# Designing a nanobody against ribosomal protein bS6

The target is bS6, a protein of the bacterial small ribosomal subunit. The site spans a helix and a neighbouring strand, where acidic and amide side chains are interspersed with aliphatic ones. A binder must bury the nonpolar patches without stranding polar groups that water would otherwise satisfy.

Target sequence: MRKYEVLFIANPDIDEDSLNGVIEKISGWIQASGGVVEKVENWGKKRLTYRIQKQRDGQYVLITANMEPSATKELSNNLRFVESIIRSMITLVEE

Starting nanobody: QVQLQESGGGLVQAGGSLRLSCAASGSTGPFNWMGWYRQAPGKLRELVAAISSSGIANYADSVKGRFTISRDNAKNTVYLQMNSLKAEDTAVYYCNALLRESGRYEVYWGQGTQVTVSS

Computed backbone of the complex, before any changes:
Amino acid sequence: MRKYEVLFIANPDIDEDSLNGVIEKISGWIQASGGVVEKVENWGKKRLTYRIQKQRDGQYVLITANMEPSATKELSNNLRFVESIIRSMITLVEE
Amino acid sequence: QVQLQESGGGLVQAGGSLRLSCAASGSTGPFNWMGWYRQAPGKLRELVAAISSSGIANYADSVKGRFTISRDNAKNTVYLQMNSLKAEDTAVYYCNALLRESGRYEVYWGQGTQVTVSS
Repeated sequence: MRKYEVLFIANPDIDEDSLNGVIEKISGWIQASGGVVEKVENWGKKRLTYRIQKQRDGQYVLITANMEPSATKELSNNLRFVESIIRSMITLVEE
Repeated sequence: QVQLQESGGGLVQAGGSLRLSCAASGSTGPFNWMGWYRQAPGKLRELVAAISSSGIANYADSVKGRFTISRDNAKNTVYLQMNSLKAEDTAVYYCNALLRESGRYEVYWGQGTQVTVSS
């Protein structure tokens, strides 16, 4: 188990129920891999300017989770098929 | 303040059944997913079952076919029916939920309830 940050950007016009559904789906994949969701942060629009070199319109959500390193590749692949996600990134949290 | 209150744990013989309940208080919701993790002494906390707001359930392989998760959204309560209990099911069971409120999300944990399965 290692600590990861899963950042995704959803369509700017996504409604709350649809965004909640995306969060449920990602959480379900993390849980099914044996992981634990520790935190979910809805950053809204235009929160990140420094850590991501490009700003994009959309709804920014950060999920912090403990996962096996082997599970992150499958999660990344699954995220590519979520139609409402414009971009996603999984980053290992160093101490 | 939001609190998760577990109940229904206890001592049971192998092959028996227990029903856990977890009620959320201090918020009307809506809740995203709700569920249970468990931790036996000397082991990592592991998923038992989780259920989405629409009722889609996810189970650990070790409990499939024996445990059933359900929820009552009006009461913000999640239930775990545990049948055909085995000694390896002995653990502290923790309620876990994601509260969804006005564009904010918060993860909550209960204090845990002991389940002990004797032979």

Numbering runs sequentially along each chain and follows no antibody scheme. All structures and binding outcomes here are predictions, with no affinity measurements behind them. Each candidate is built on and compared with the template, the best design so far.

At the outset, the nanobody's CDR1 and CDR2 face the target helix, and its framework meets target Q31, G35 and V36. CDR3 stretches from E16 on the helix to E38, V40 and N42 on the strand.

## CDR1, CDR2 and the CDR3 tip

The first candidate changes G to I at position 29 in CDR1 and is expected to be a much weaker binder. The glycine has no lasting contact with the target, and the mutant yields no reliable bound structure. Contacts do not explain this, though the loop may need a conformation that a branched residue resists.

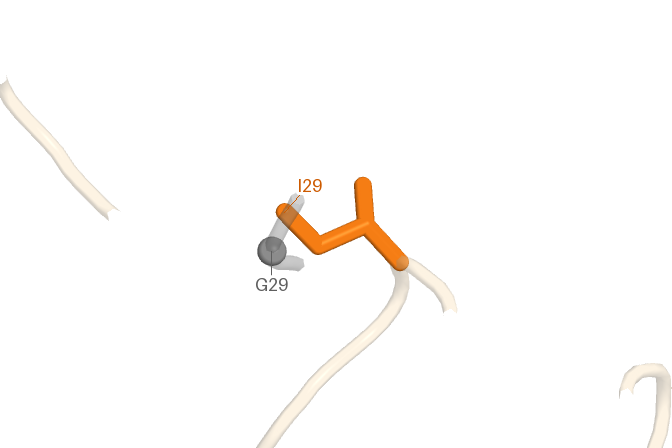
G to I at position 29, with no target residue near enough to draw; close-ups show old side chains in gray, new ones in orange and target residues in blue. Throughout, dashed lines are the polar contacts of just the one model drawn; the text follows the consensus of the predictions, so the two can differ.

Combining N to D at position 32 in CDR1 with S to P at position 102 and G to Y at position 103 in CDR3 gives a far poorer predicted binder. In the template, N32 hydrogen-bonds to target N20 and lies against E24, S102 grazes target E16, and the G103 backbone bonds to target N42. The candidate cannot be placed with confidence. An acid beside E24 or a stiffened loop could be responsible, but the mutations cannot be separated.

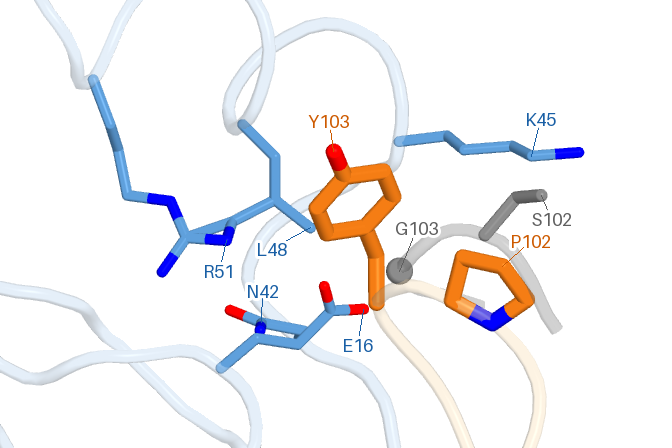
G to Y at position 103 and S to P at position 102, with target E16, N42, K45, L48 and R51.

With N to Q at position 32, the nanobody is predicted to bind more weakly. The longer amide keeps the bond to the target N20 backbone and reaches I23, but loses the bond to the N20 side chain. Binder S52 replaces S53 as the partner of target E24, and binder R100 loses its salt bridge to target D17. The extra length seems to unsettle the surrounding polar network.

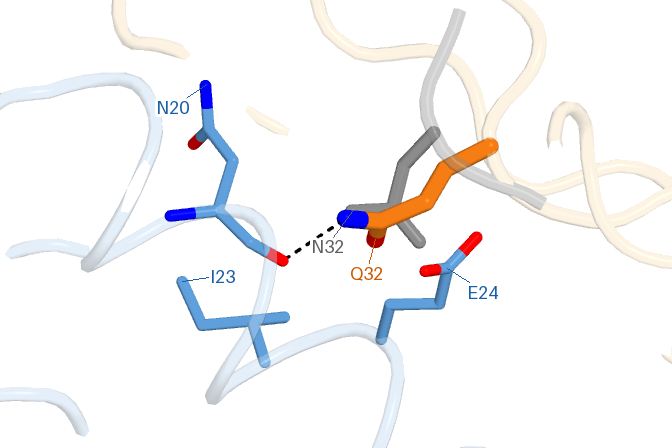
N to Q at position 32, with target N20, I23 and E24.

S to T at position 53 in CDR2 ranks far worse in the predictions. The serine bonds to target E24 through both backbone and hydroxyl, whereas threonine gives no dependable complex. Since the hydroxyl is retained, the added methyl may crowd the turn or alter its shape.

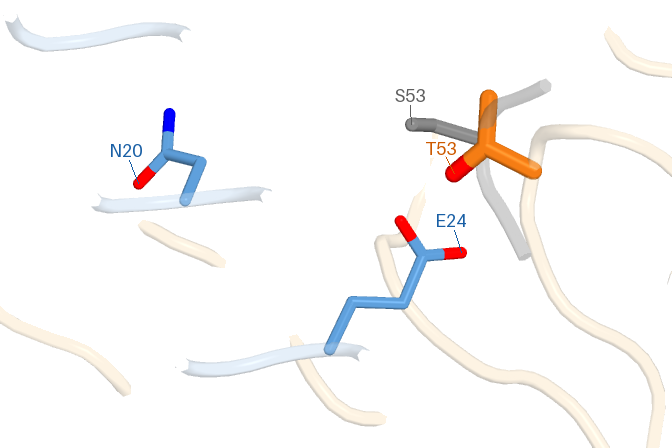
S to T at position 53, with target N20 and E24.

For G to R at position 103, the predicted effect is positive. Arginine preserves the backbone bond to target N42, lies along E16 in a salt bridge, and hydrogen-bonds to the I14 backbone. Binder S102 also gains a bond to E16. A long cation plausibly suits this acidic end of the helix, and this candidate becomes the template.

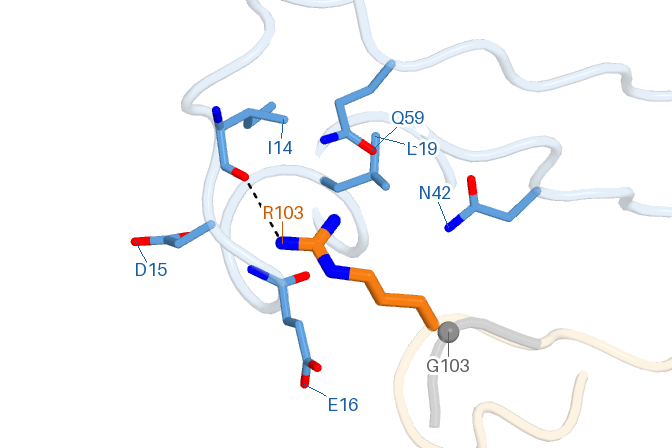
G to R at position 103, with target I14, D15, E16, L19, N42 and Q59.

Changing R to Y at position 103 yields a poorer predicted binder. Tyrosine keeps the backbone link to target N42, touches E16 and L19, and bonds to the E16 backbone, but the salt bridge and I14 bond disappear. Binder W33 also shifts from target S27 and V37 toward E24 and G28. The ring apparently does not make up for the lost charge, so R103 stays.

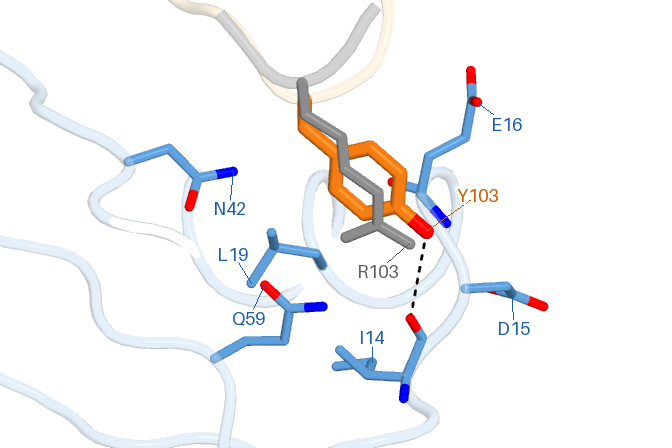
R to Y at position 103, with target I14, D15, E16, L19, N42 and Q59.

A candidate with N to R at position 58 in CDR2, R to E at position 100 and S to L at position 102 is predicted to bind much more weakly. In the template, N58 only brushes target G28 and A32, R100 pairs with E16 and D17, and S102 bonds to E16. No trustworthy complex emerges. Repulsion between the new glutamate and the target's acids is a likely contributor, although it is not tested alone.

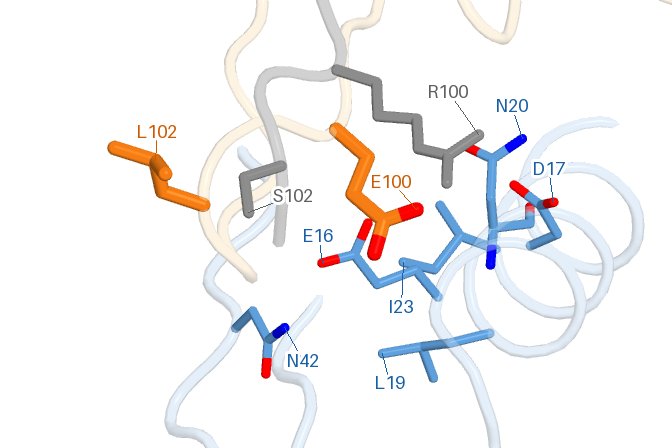
R to E at position 100 and S to L at position 102, laid onto the template's pose, with target E16, D17, L19, N20, I23 and N42.

## The helix face around target N20 and E24

N to I at position 32 is predicted to bind more tightly. Isoleucine gives up the hydrogen bonds to target N20 and rests against N20 and E24, while binder R100 now bonds to N20. Binder Y105 gains contact with target N42, although the R100 bridge to D17, the S102 bond to E16 and the R103 packing against E16 lapse. Given the glutamine result, position 32 seems to favor compact nonpolar cover over a longer amide. The template now carries I32 and R103.

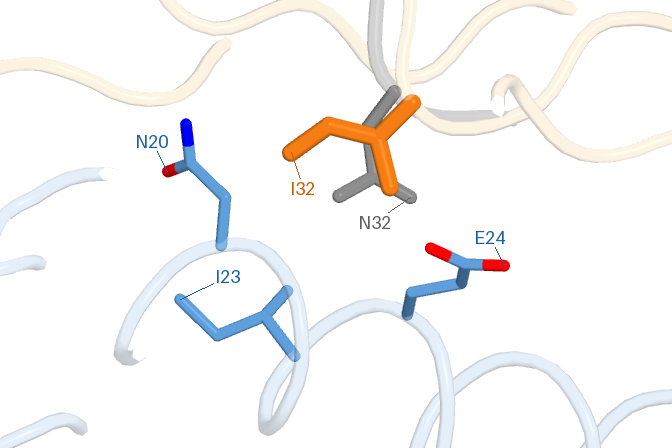
N to I at position 32, with target N20, I23 and E24.

R to K at position 100 leaves predicted binding essentially unchanged. Lysine keeps the close contact and salt bridge with target E16 but drops the hydrogen bond to N20. This suggests that the charge matters more than the particular cation. The template retains arginine.

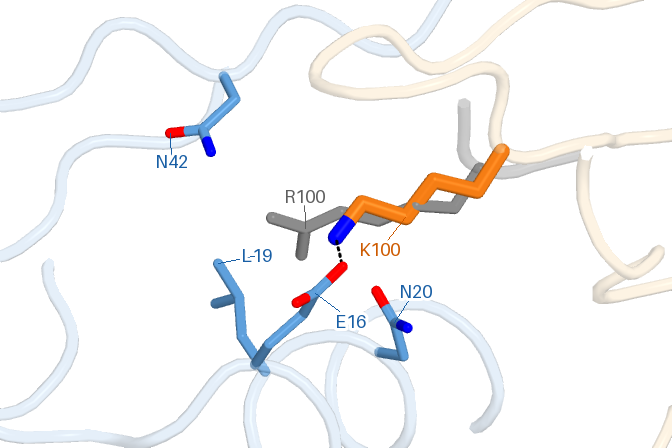
R to K at position 100, with target E16, L19, N20 and N42.

## Where helix meets strand, and the CDR2 turn

With Y to N at position 105 in CDR3, the candidate is expected to be a far weaker binder. Tyrosine spans helix and strand, covering target I23, V40 and N42 while hydrogen-bonding to N20. Asparagine touches V40 and bonds to N42 but no longer reaches I23 or N20. It is probably too small to bridge the two elements.

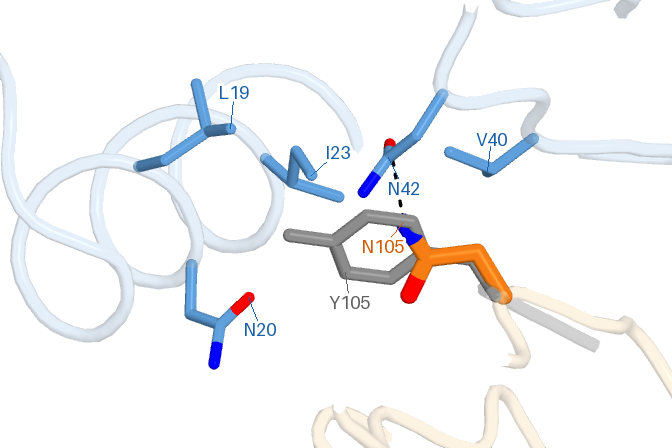
Y to N at position 105, with target L19, N20, I23, V40 and N42.

S to R at position 54 in CDR2 ranks about level with the template. The serine's hydrogen bond to target E24 gives way to a salt bridge and side-chain contact with the same residue. Solvent exposure and the cost of ordering a long side chain may cancel any gain, and serine is kept.

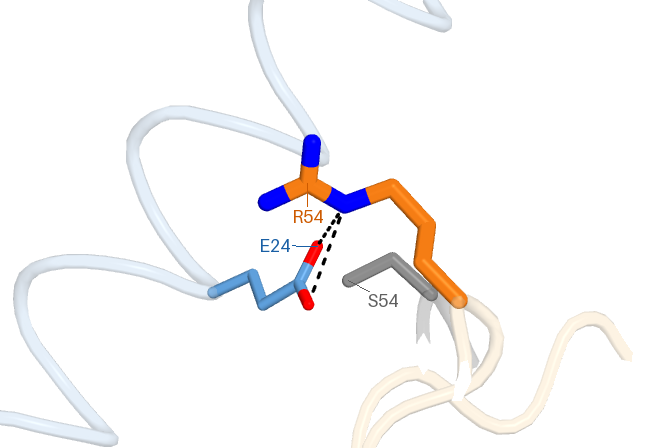
S to R at position 54, with target E24.

The predicted effect of S to H at position 52, also in CDR2, is strongly negative. Histidine still bonds to target E24 but lacks the serine's snug fit against it. Contacts also vanish between binder I32 and target N20, L98 and V40, and R100 and E16. Such scattered losses suggest that the ring displaces the nanobody as a whole.

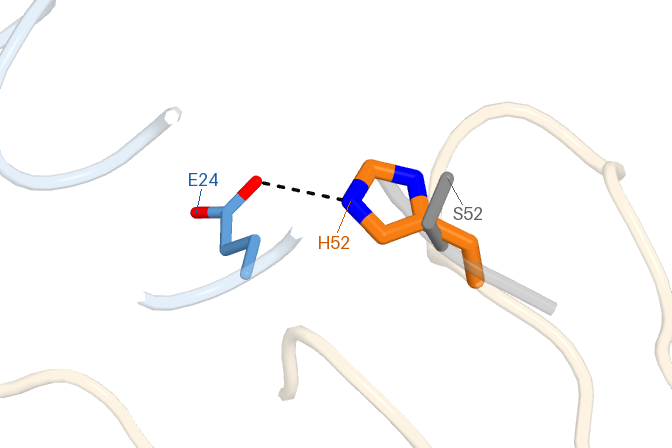
S to H at position 52, with target E24.

Y to H at position 105 makes a much poorer predicted binder. Histidine still touches target I23 and V40, but it exchanges packing against N42 for a hydrogen bond and loses the bond to N20. An aromatic ring alone is evidently insufficient, perhaps because this one is shorter and more polar.

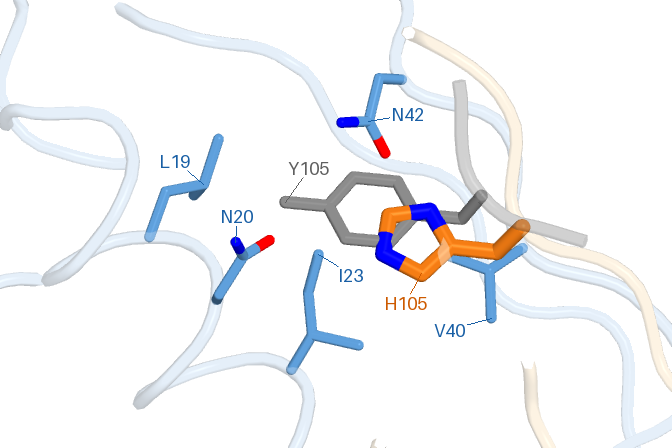
Y to H at position 105, with target L19, N20, I23, V40 and N42.

Y to Q at position 105 is predicted to bind far more weakly. No credible bound structure is found, so nothing can be seen replacing the tyrosine's contacts with target N20, I23, V40 and N42. Together, the substitutions here point to a need for tyrosine's broad face and reach, though they do not separate the ring's contribution from the hydroxyl's.

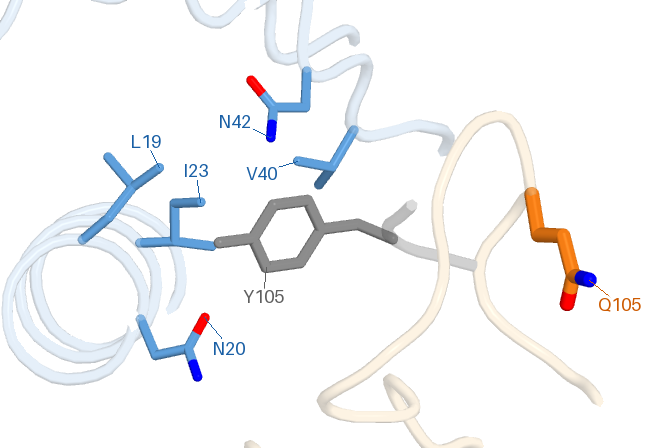
Y to Q at position 105, laid onto the template's pose, with target L19, N20, I23, V40 and N42.

## Across the three CDRs

The combination of W to Y at position 33 in CDR1, S to A at position 53 and E to R at position 101 in CDR3 is expected to be a stronger binder. W33 lies across target E24, G28 and Q31 and bonds to the E24 backbone, while Y33 rests on S27. Position 53 only skims E24 before and after, and position 101 has no persistent contact in either form. Binder I32 now reaches target I23, and the S54 backbone bonds to E24. Smaller side chains may let the loops seat more closely, and the charge reversal may suit the acidic surface, but no mutation can be credited individually. All three enter the template.

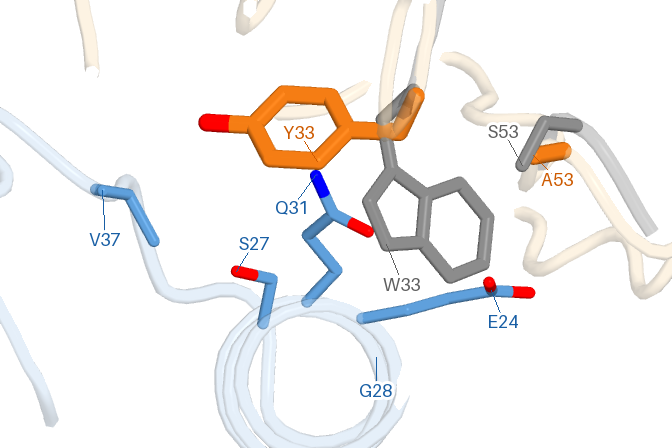
W to Y at position 33 and S to A at position 53, with target E24, S27, G28, Q31 and V37.

Together, G to L at position 29, A to S at position 53 and R to G at position 103 rank worse in the predictions. L29, like glycine, stays clear of the target, and S53 gains a hydrogen bond to target E24. G103 keeps the backbone bond to target N42, which is arginine's only steady contact in this template. Binder I32 loses target I23, N58 loses A32, and the S54 backbone releases E24. The loops appear less well seated, but the responsible mutation is unclear, and the template is unchanged.

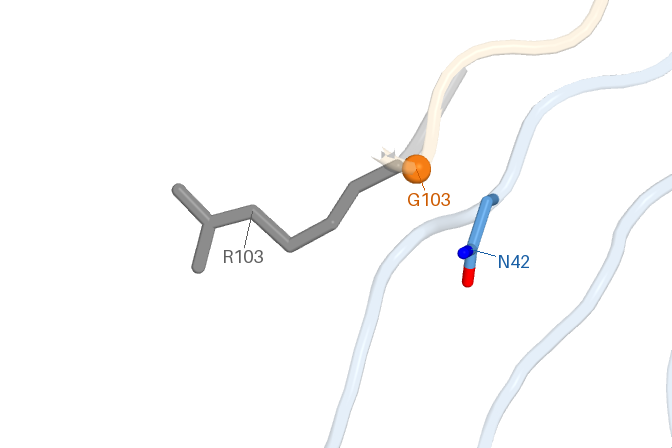
R to G at position 103, with target N42.

## What the site asks of a binder

The best design carries I32, Y33, A53, R101 and R103. It ranks far better than the starting nanobody, and its interface is predicted with confidence.

Final nanobody: QVQLQESGGGLVQAGGSLRLSCAASGSTGPFIYMGWYRQAPGKLRELVAAISASGIANYADSVKGRFTISRDNAKNTVYLQMNSLKAEDTAVYYCNALLRRSRRYEVYWGQGTQVTVSS

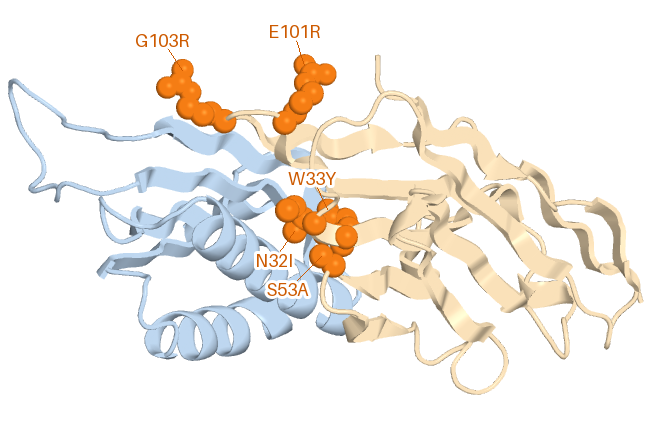
The final complex, with the target in pale blue, the nanobody in pale orange and the side chains that differ from the start as orange spheres.

The predictions favor tyrosine at binder position 105, bridging target N20 and I23 to V40 and N42, and a compact hydrophobe at position 32 against N20, I23 and E24. Near target E16 they favor positive charge: arginine or lysine at 100, and arginine at 103, although its side-chain contacts do not persist in the final model. The backbone bond from 103 to target N42 is a recurring feature.

Target E24 is well served by serines at binder positions 52 and 54, with no predicted gain from arginine at 54. Y33, A53 and R101 are supported only as a set. Binder Y37, L47, A50, N58, L98, V107 and W109 cover the target from Q31 to V40, but none is tested individually.

The predictions argue against smaller polar residues at 105, a bulky ring at 52, a longer amide at 32, and branching at 29 or 53. New acids facing the helix also look risky, though they appear only alongside other mutations. Overall, the models favor a close fit along the helix and strand over simply adding hydrogen bonds.